# Reshaping a nanobody's interface with a cysteine-rich protein

The target is a cysteine-rich small domain-containing protein.

Target sequence: MAYFDWFLAHNIKHQEIVKKLTCKGDDKEEIIAYFAYEHMCNAEPQFCPLYESHEKCHTMDNLNCYLCACPYFRFNDLGLKEINGMCVKSECSIHSRKATWFIYENVMHLDCSQCTIPHKTGFIRKHFDLMWKNIMSHSPVKGEAIASILKDR

Starting nanobody, numbered sequentially along the chain: QVQLVESGGALVQPGGSLRLSCAASGFTVSTANTRWYRQAPGKEREWVAAINADDDRTTYEDSVKGRFTISRDDARNTVYLQMNSLKPEDTAVYYCAASPVRHGGILRILGLLDHWGQGTQVTVSS

Here is the predicted structure of the unmutated complex.
């Protein structure tokens, strides 16, 4: 299970939905409204594994699913750096006070469970792009694809 | 070390009742979203019910609504599935799964936060 596989797969799912909406003539505000959690659970059950159990990734009113993750999210499946002998695979590039660590099998992962900002429509509107990958363009740290290729040996 | 152990599966007649237990160790159920799944022979695993620790919200798959109840006992660190009015189509291996309520989405989606029990067999004879 790898961050980069999630990144590629999620971008495809996101693009398929947005393409459908733009072909239908939806504008920016209509696209954002389509991604409201309550609507997405019914309309796009395959977009997020949490939808079948009606589970929310964040505890908030008016959760919007247009951004899964955030423009400040950083990952590298081979590691970004080392802290106290543990490999760090994901982090917040702005070191948000709401960001914490999840430690699993000697690996540190970013835990943004307390940060709801990317799921608010105002933030989404400000960072809006029809391609989720463009919003997330800095999230894969340089060299991730090369590292994945080398692991195939 | 996180473990989930299901128990309570049995052979029952149609219309009967069972209560399944999912006993947790290595984490506190009051900080977790716990879900029940089932898998009938030759079929894909399907979601049945969930309880969210943030607000104690319970949700159910349509075919079990009104018959099944999920609940949590914090003192015993256990989640239950009360199954009433059982039907032959409820025959399956029942699994519990748990993840932290606060996960931000990605870690849960990657499966890093999911812990699974080994399952308990429920058989409803027709």
């Amino acid at each position: 299970m790898a961050y980069f596989d999630w990144f590629l797969a999620h971008n495809i799912k996101h693009q398929e939905i947005v393409k459908k909406l733009t072909c239908k003539g939806d504008d920016k505000e209509e696209i954002i409204a389509y991604f409201a959690y309550e609507h997405m659970c019914n309309a796009e059950p395959q977009f997020c594994p949490l939808y079948e159990s009606h589970e929310k990734c964040h505890t908030m009113d008016n959760l919007n699913c247009y951004l899964c993750a955030c423009p400040y999210f950083r990952f590298n499946d081979l590691g970004l750096k080392e802290i106290n002998g543990m490999c760090v695979k994901s982090e917040c590039s702005i070191h948000s006070r709401k960001a914490t660590w999840f430690i699993y099998e000697n690996v540190m992962h970013l835990d943004c469970s307390q940060c709801t900002i990317p799921h608010k429509t105002g933030f989404i509107r400000k960072h809006f792009d029809l391609m989720w990958k463009n919003i997330m363009s800095h999230s894969p740290v340089k060299g991730e694809a090369i590292a994945s290729i080398l692991k195939d040996r | 070390q996180v473990q989930l152990v299901e128990s309570g599966g049995a052979l029952v007649q149609p219309g009967g009742s069972l209560r399944l237990s999912c006993a947790a160790s290595g984490f506190t159920v009051s900080t977790a979203n716990t879900r029940w799944y089932r898998q009938a022979p030759g079929k894909e695993r399907e979601w049945v019910a969930a309880i969210n620790a943030d607000d104690d919200r319970t949700t159910y798959e349509d075919s079990v609504k009104g018959r099944f109840t999920i609940s949590r006992d914090d003192a015993r660190n256990t989640v239950y599935l009360q199954m009433n009015s059982l039907k032959p189509e409820d025959t399956a291996v029942y699994y519990c799964a748990a993840s932290p309520v606060r996960h931000g989405g990605i870690l849960r989606i990657l499966g890093l936060l999911d812990h699974w029990g080994q399952g308990t067999q429920v058989t409803v004879s027709s």

All structures here, and all effects on binding, are computed rather than measured.

## CDR3 and the target's aromatic residues

Step 1 is L113Y, in the binder's CDR3 loop, where Leu113 rests on target Phe102. Against the starting design, the change raises predicted affinity. Tyr113 keeps that contact, adds target Tyr104 and His109, and hydrogen-bonds to the histidine. Its ring and hydroxyl probably suit these aromatic, partly polar strands. This becomes the working design.

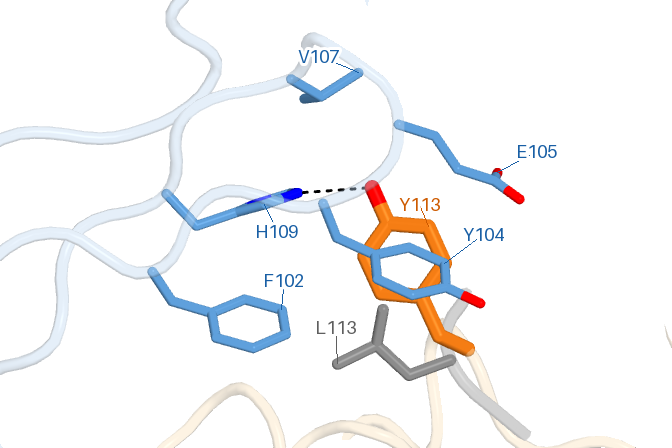
L113Y near target Phe102, Tyr104 and His109, with the old side chain gray, the new one orange and target residues blue. Only one of the repeated predictions is pictured each time, with dashes for its possible hydrogen bonds; some don't hold up in repeat predictions, and the text doesn't count them.

Step 2 is I106V/I109W/L110T. Ile106 sits against target Tyr3, Trp6 and Phe73, Ile109 against target Cys48, Pro49 and Leu50, and Leu110 against target Met1, Tyr3 and Trp6. The prediction is a large setback. The pose shifts, Trp109 reaches target Trp6, and Val106 leaves it. Redistributing bulk may spoil the fit, though no single change can be blamed.

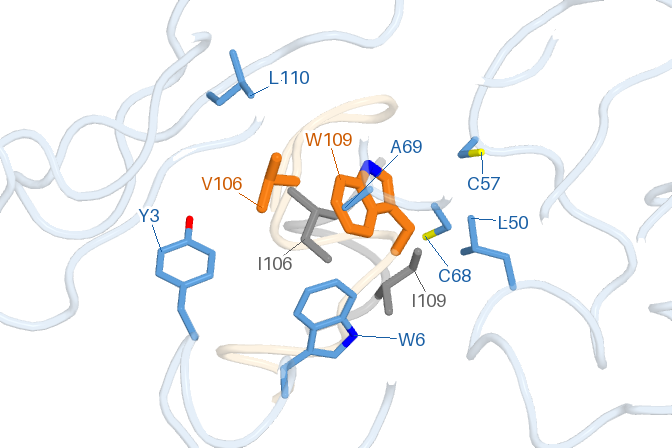
I106V/I109W near target Tyr3, Trp6, Leu50 and Cys57.

Step 3 is V101T/H103I. Val101 touches target Phe102, while His103 only grazes target Asp111 and Ser113. Relative to the working design, the pair is predicted to be detrimental to binding. Ile103 takes over the phenylalanine contact, Thr101 has no stable partner, and binder Arg108 loses its salt bridge to target Glu55, possibly a poor exchange.

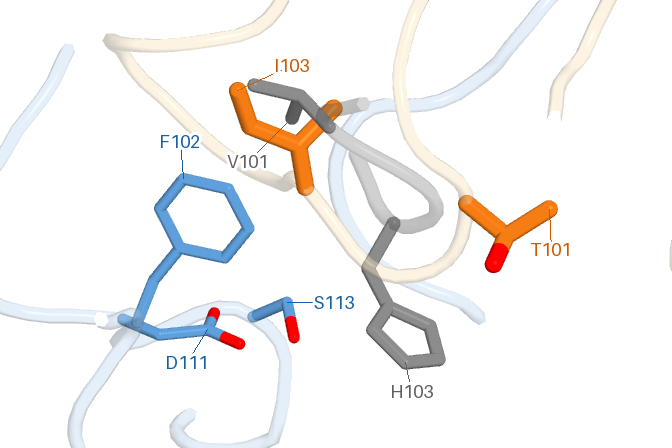
V101T/H103I near target Phe102, Asp111 and Ser113.

Step 4, D56G/H103I, pairs the same histidine replacement with a change at CDR2's Asp56, which has no lasting target contact. Predicted affinity falls below the working design's. Gly56 also finds no partner, and Ile103 again meets target Phe102. A lost backbone hydrogen bond between binder Gly105 and target Cys57 may contribute.

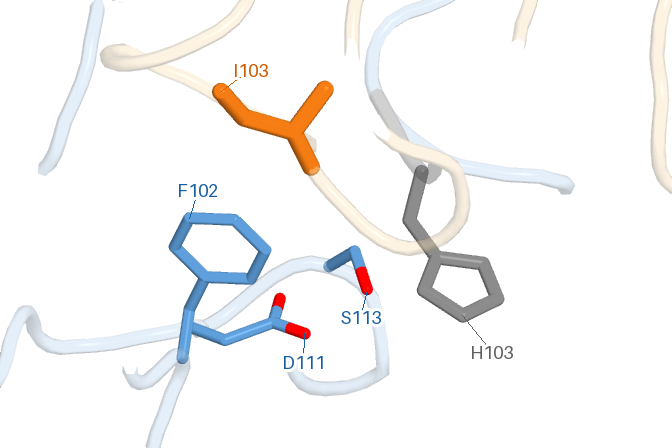
H103I beside target Phe102, Asp111 and Ser113.

Step 5 is G104Y/Y113L. Gly104 skims target Cys57 and Ser113, and Tyr113 holds the three rings from step 1. The computed result is a major setback. In a shifted pose, binder Tyr104 meets target His58 and Cys112, while Leu113 keeps only target Phe102. Undoing step 1 probably explains part of the loss.

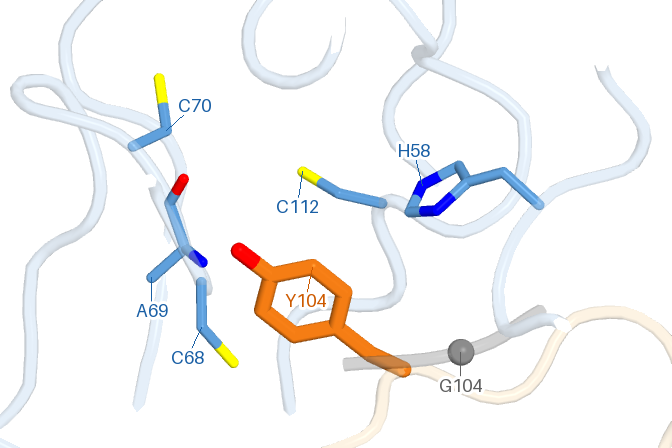
G104Y near target His58, Cys68 and Cys112.

Step 6 is G105S/I106G/L112I. Gly105 hydrogen-bonds to target Cys57, Ile106 lies on the target's Tyr3, Trp6 and Phe73 cluster, and Leu112 brushes target Met1 and His109. Together the changes are expected to weaken binding. The pose moves and Ile112 gains target Tyr104, but Ser105 loses the hydrogen bond. Gly106 makes only a backbone hydrogen bond to target Leu110, so lost hydrophobic packing is a plausible cost.

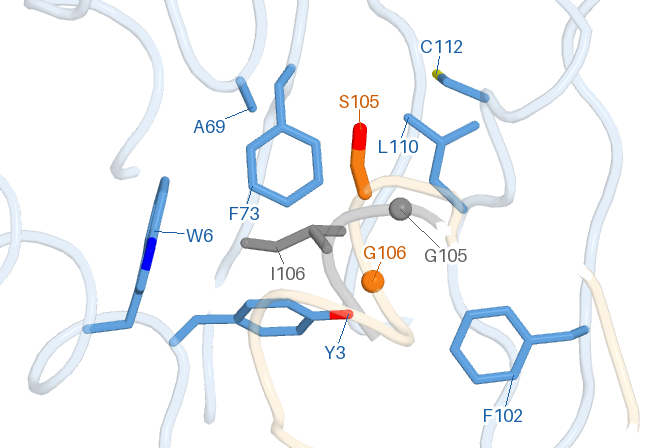
G105S/I106G near target Tyr3, Trp6, Phe73 and Leu110.

## Along the target's N-terminal helix

Step 7, I106W, changes only the isoleucine on that aromatic cluster. It sharply lowers predicted affinity relative to the working design. Trp106 keeps all three partners and adds target Ala69 and Phe102, but the pose shifts and binder Pro100, Val101 and Ile109 each lose a contact. The large ring seems to gain its packing at its neighbors' expense.

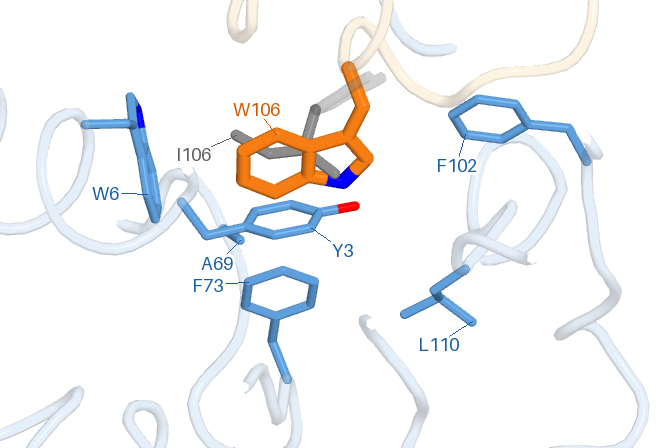
I106W among target Tyr3, Trp6, Phe73 and Phe102.

Step 8 is L110Y/L112I. Binder Leu110 covers target Met1, Tyr3 and Trp6 and shares a backbone hydrogen bond with Met1, which binder Leu112 only grazes. The modelled outcome is a large setback. The pose shifts, and although Ile112 settles against Met1, Tyr110 loses both Tyr3 and the hydrogen bond. A rigid ring may fit this helix less well than leucine.

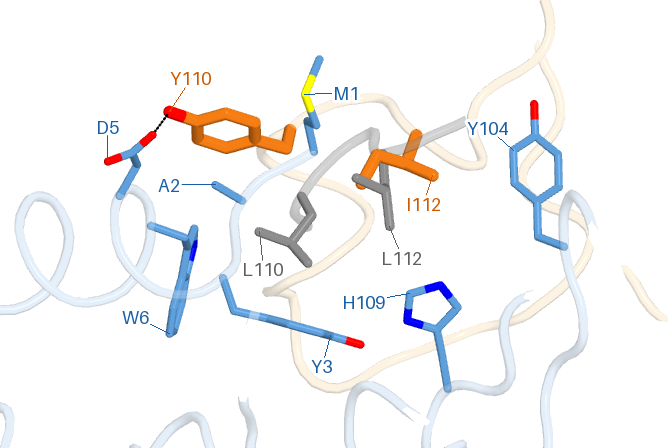
L110Y/L112I near target Met1, Tyr3, Trp6 and His109.

Step 9 is I106M/L110M, replacing two residues that both touch target Tyr3 and Trp6. The pair is expected to be strongly detrimental to binding. The methionines still reach both rings, but the hydrogen bond to target Met1 disappears and the pose moves. Flexible chains may locate the loop less firmly than branched ones.

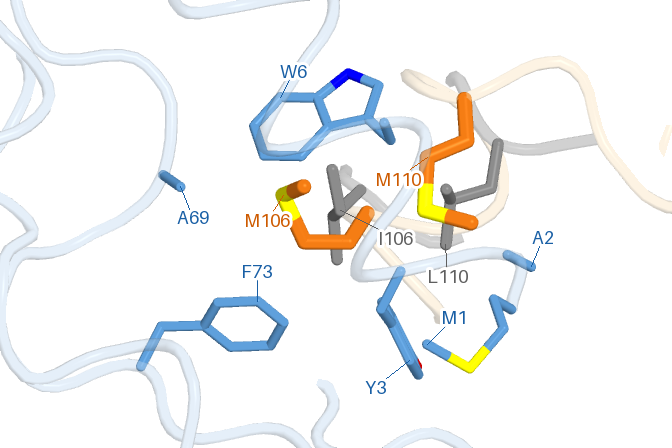
I106M/L110M near target Met1, Tyr3, Trp6 and Phe73.

Step 10, L110K/Y113N, replaces the leucine on the target's helix and the tyrosine on its strands. Predicted affinity stays about level with the working design's. The binder adopts a different pose, with Lys110 against target Tyr104 and Asn113 lacking a steady partner. These contacts do not explain the tie, and the working design is unchanged.

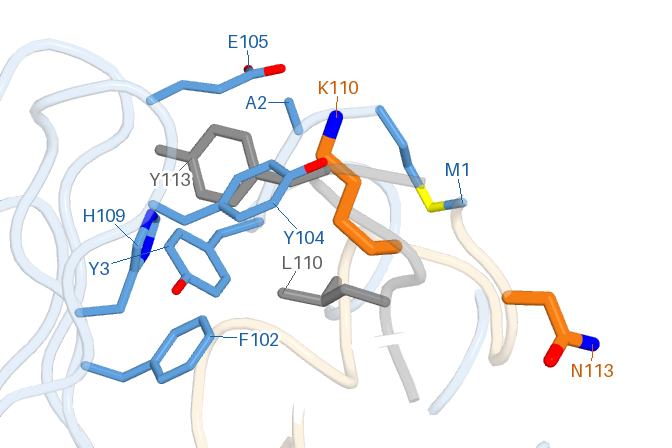
L110K/Y113N near target Met1, Phe102, Tyr104 and His109.

## Around the target's Glu55 and Cys57 loop

Step 11 is H103I alone, at the histidine that skims target Asp111 and Ser113. The prediction is a setback. Ile103 reaches target Phe102 while binder Val101 loses it, so the two side chains may compete for one ring.

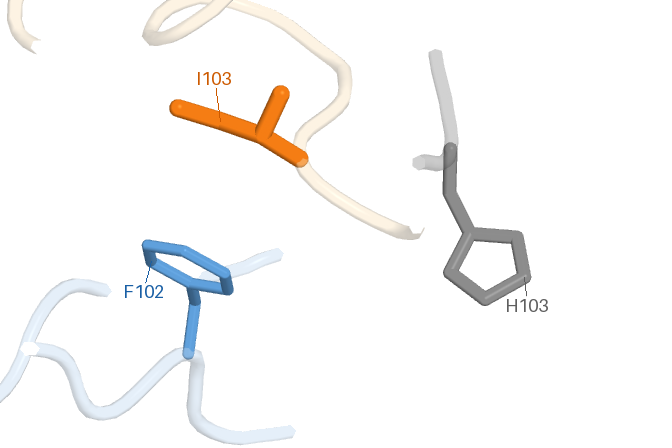
H103I beside target Phe102.

Step 12, H103I/G105N, combines that replacement with a change at Gly105, whose backbone hydrogen-bonds to target Cys57. The pair is expected to benefit binding, and both changes join the working design. In a shifted pose, Ile103 touches target Phe102, while Asn105 lies against target Cys57 and His58 and hydrogen-bonds to the backbone of target Cys68. Since H103I alone is unfavorable, the asparagine probably makes the difference, at least alongside Ile103, perhaps because its amide can engage exposed backbone.

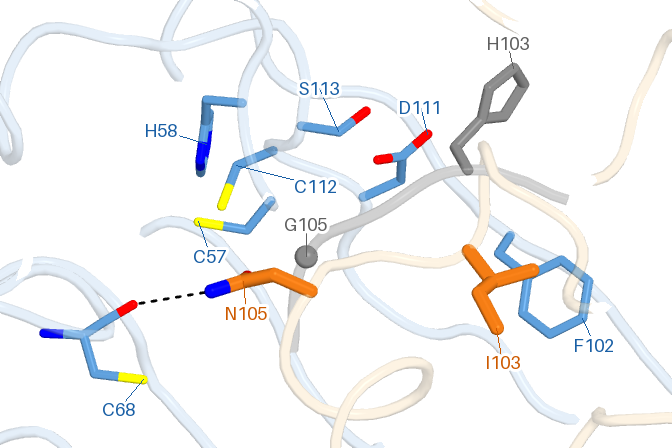
H103I/G105N near target Cys57, His58, Cys68 and Phe102.

Step 13 is N33P/A53G/V101T. In CDR1, Asn33 hydrogen-bonds to target Glu55; in CDR2, Ala53 has no stable contact; and Val101 now just brushes target Ser113. The trio raises predicted affinity and is carried forward. Thr101 meets target Phe102, Gly53 remains without a partner, and Pro33 hardly reaches Glu55. Binder Ala50 and Arg35 now rest against that glutamate, although Arg35 loses its salt bridge, and binder Asp55 hydrogen-bonds to target Thr59. Proline and glycine may reshape the loops helpfully, but no single change can take the credit.

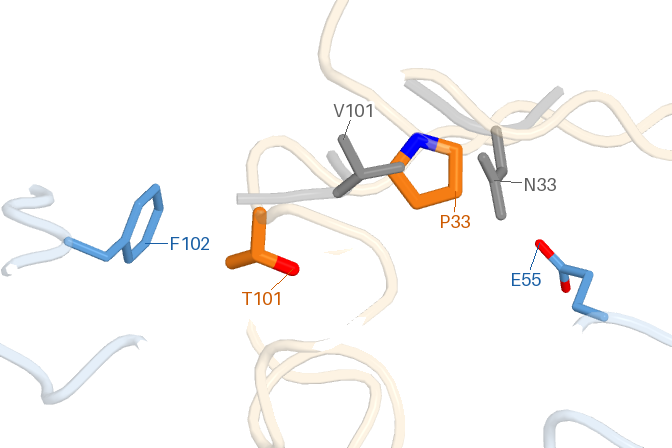
N33P/V101T near target Glu55 and Phe102.

## Across the target's strands and neighboring loops

Step 14 is L107F/H115Y, both in CDR3. Leu107 lies among target Tyr3, Phe102 and His109, and His115 hydrogen-bonds to target Tyr104. The computed outcome is a large setback. Tyr115 keeps the hydrogen bond and adds packing, but Phe107 loses target Phe102, and binder Asp55 and Arg57 each give up a contact. The bulkier pair may keep the binder from seating evenly.

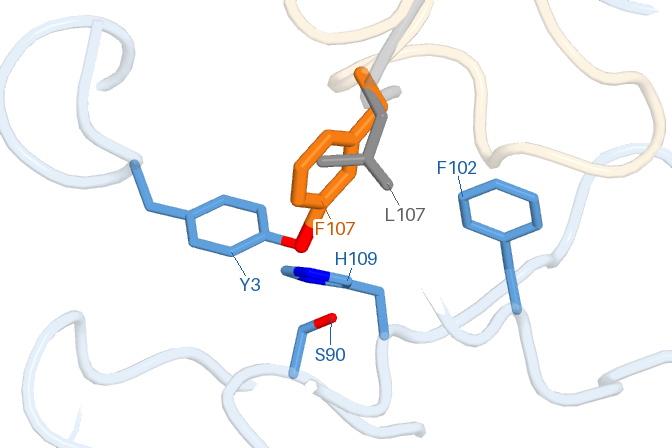
L107F among target Tyr3, Phe102 and His109.

Step 15 is I103H/Y113P/D114Q. Ile103 now rests on target Glu55 and Cys57, Tyr113 holds its three rings, and Asp114 has no lasting partner. The combination is predicted to be very detrimental to binding. His103 makes only glancing contacts, Gln114 makes no steady ones, and Pro113 retains just target Tyr104. Lost packing at two sites, along with the hydrogen bond to target His109, is a likely cause.

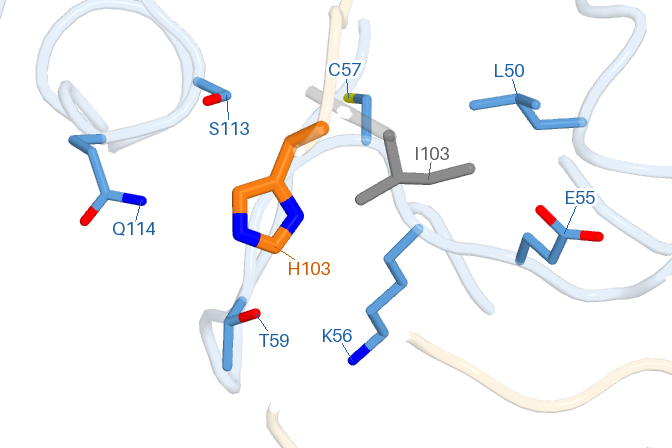
I103H near target Glu55, Cys57, Thr59 and Ser113.

Step 16 is N105H. In the working design, Asn105 now touches target Asp111 and makes a backbone hydrogen bond to target Ser113. Predicted affinity drops steeply. His105 instead meets target Cys57, His58 and the Cys68 backbone, while binder Asp55, Arg57 and Pro100 lose contacts. Asparagine has those same partners in step 12, so the cost may lie in how the larger ring disturbs the rest of the interface.

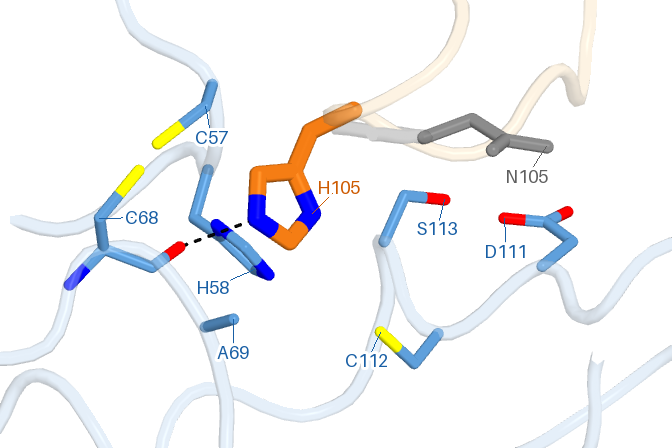
N105H near target Cys57, His58, Cys68, Asp111 and Ser113.

Step 17 is R57E/I106W/L110Q. Arg57, in CDR2, hydrogen-bonds to the backbone of target His54 and leans on target Lys56, while binder Ile106 and Leu110 cover target Tyr3 and Trp6. The prediction is a severe setback. The binder cannot be placed reliably, so there are no new contacts to interpret, though step 7 suggests that the tryptophan contributes.

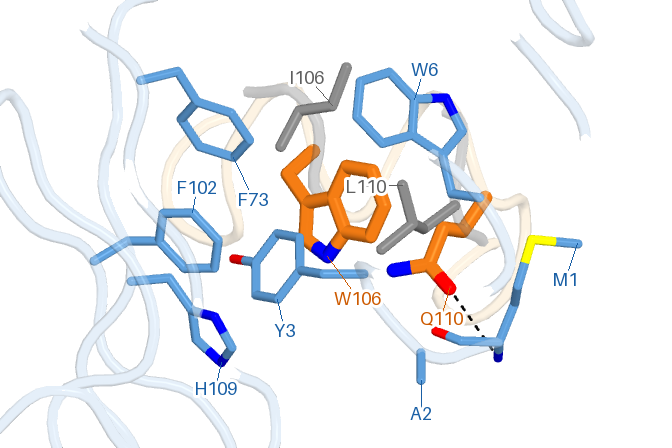
I106W/L110Q with target Tyr3, Trp6 and Phe73.

## The whole interface

The best design comes from step 13 and carries N33P/A53G/V101T/H103I/G105N/L113Y. It is predicted to bind far better than the starting nanobody, with a confidently modelled interface.

Final sequence: QVQLVESGGALVQPGGSLRLSCAASGFTVSTAPTRWYRQAPGKEREWVAAINGDDDRTTYEDSVKGRFTISRDDARNTVYLQMNSLKPEDTAVYYCAASPTRIGNILRILGLYDHWGQGTQVTVSS

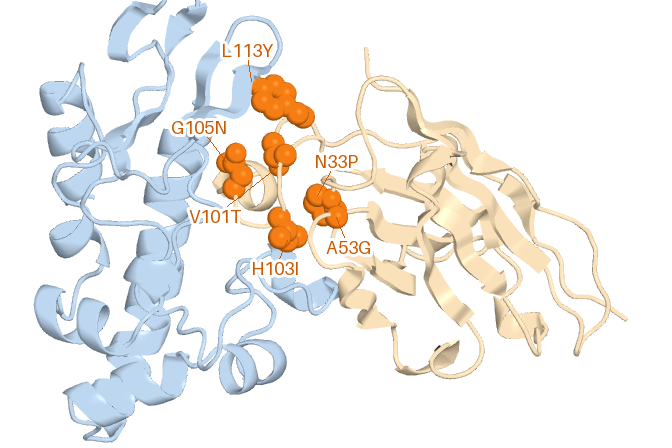
The final complex, with the target pale blue, the binder pale orange and side chains that differ from the start as orange spheres.

The predictions favor a CDR3 that lays branched aliphatic side chains on the target's hydrophobic surface. Binder Ile106, Leu107 and Leu110 surround target Tyr3 and nearby rings, while binder Ile109 covers target Cys48, Pro49 and Leu50. At binder position 113, tyrosine is preferred, spanning target Phe102, Tyr104 and His109 and supplying a hydrogen bond. Asparagine at binder position 105 is favored together with isoleucine at 103, and Pro33, Gly53 and Thr101 are favored as a set.

Along the target's polar stretch, the best model has binder Arg108 forming a salt bridge with Glu55, binder Trp47 covering Glu52 through His54, and CDR2 hydrogen-bonding to the backbone, although none of these roles is tested alone.

The predictions argue against larger rings at binder positions 105 and 106, and against combinations that enlarge, shrink or loosen the aliphatic core. Extra contacts at one residue appear to be worth little when they unseat its neighbors.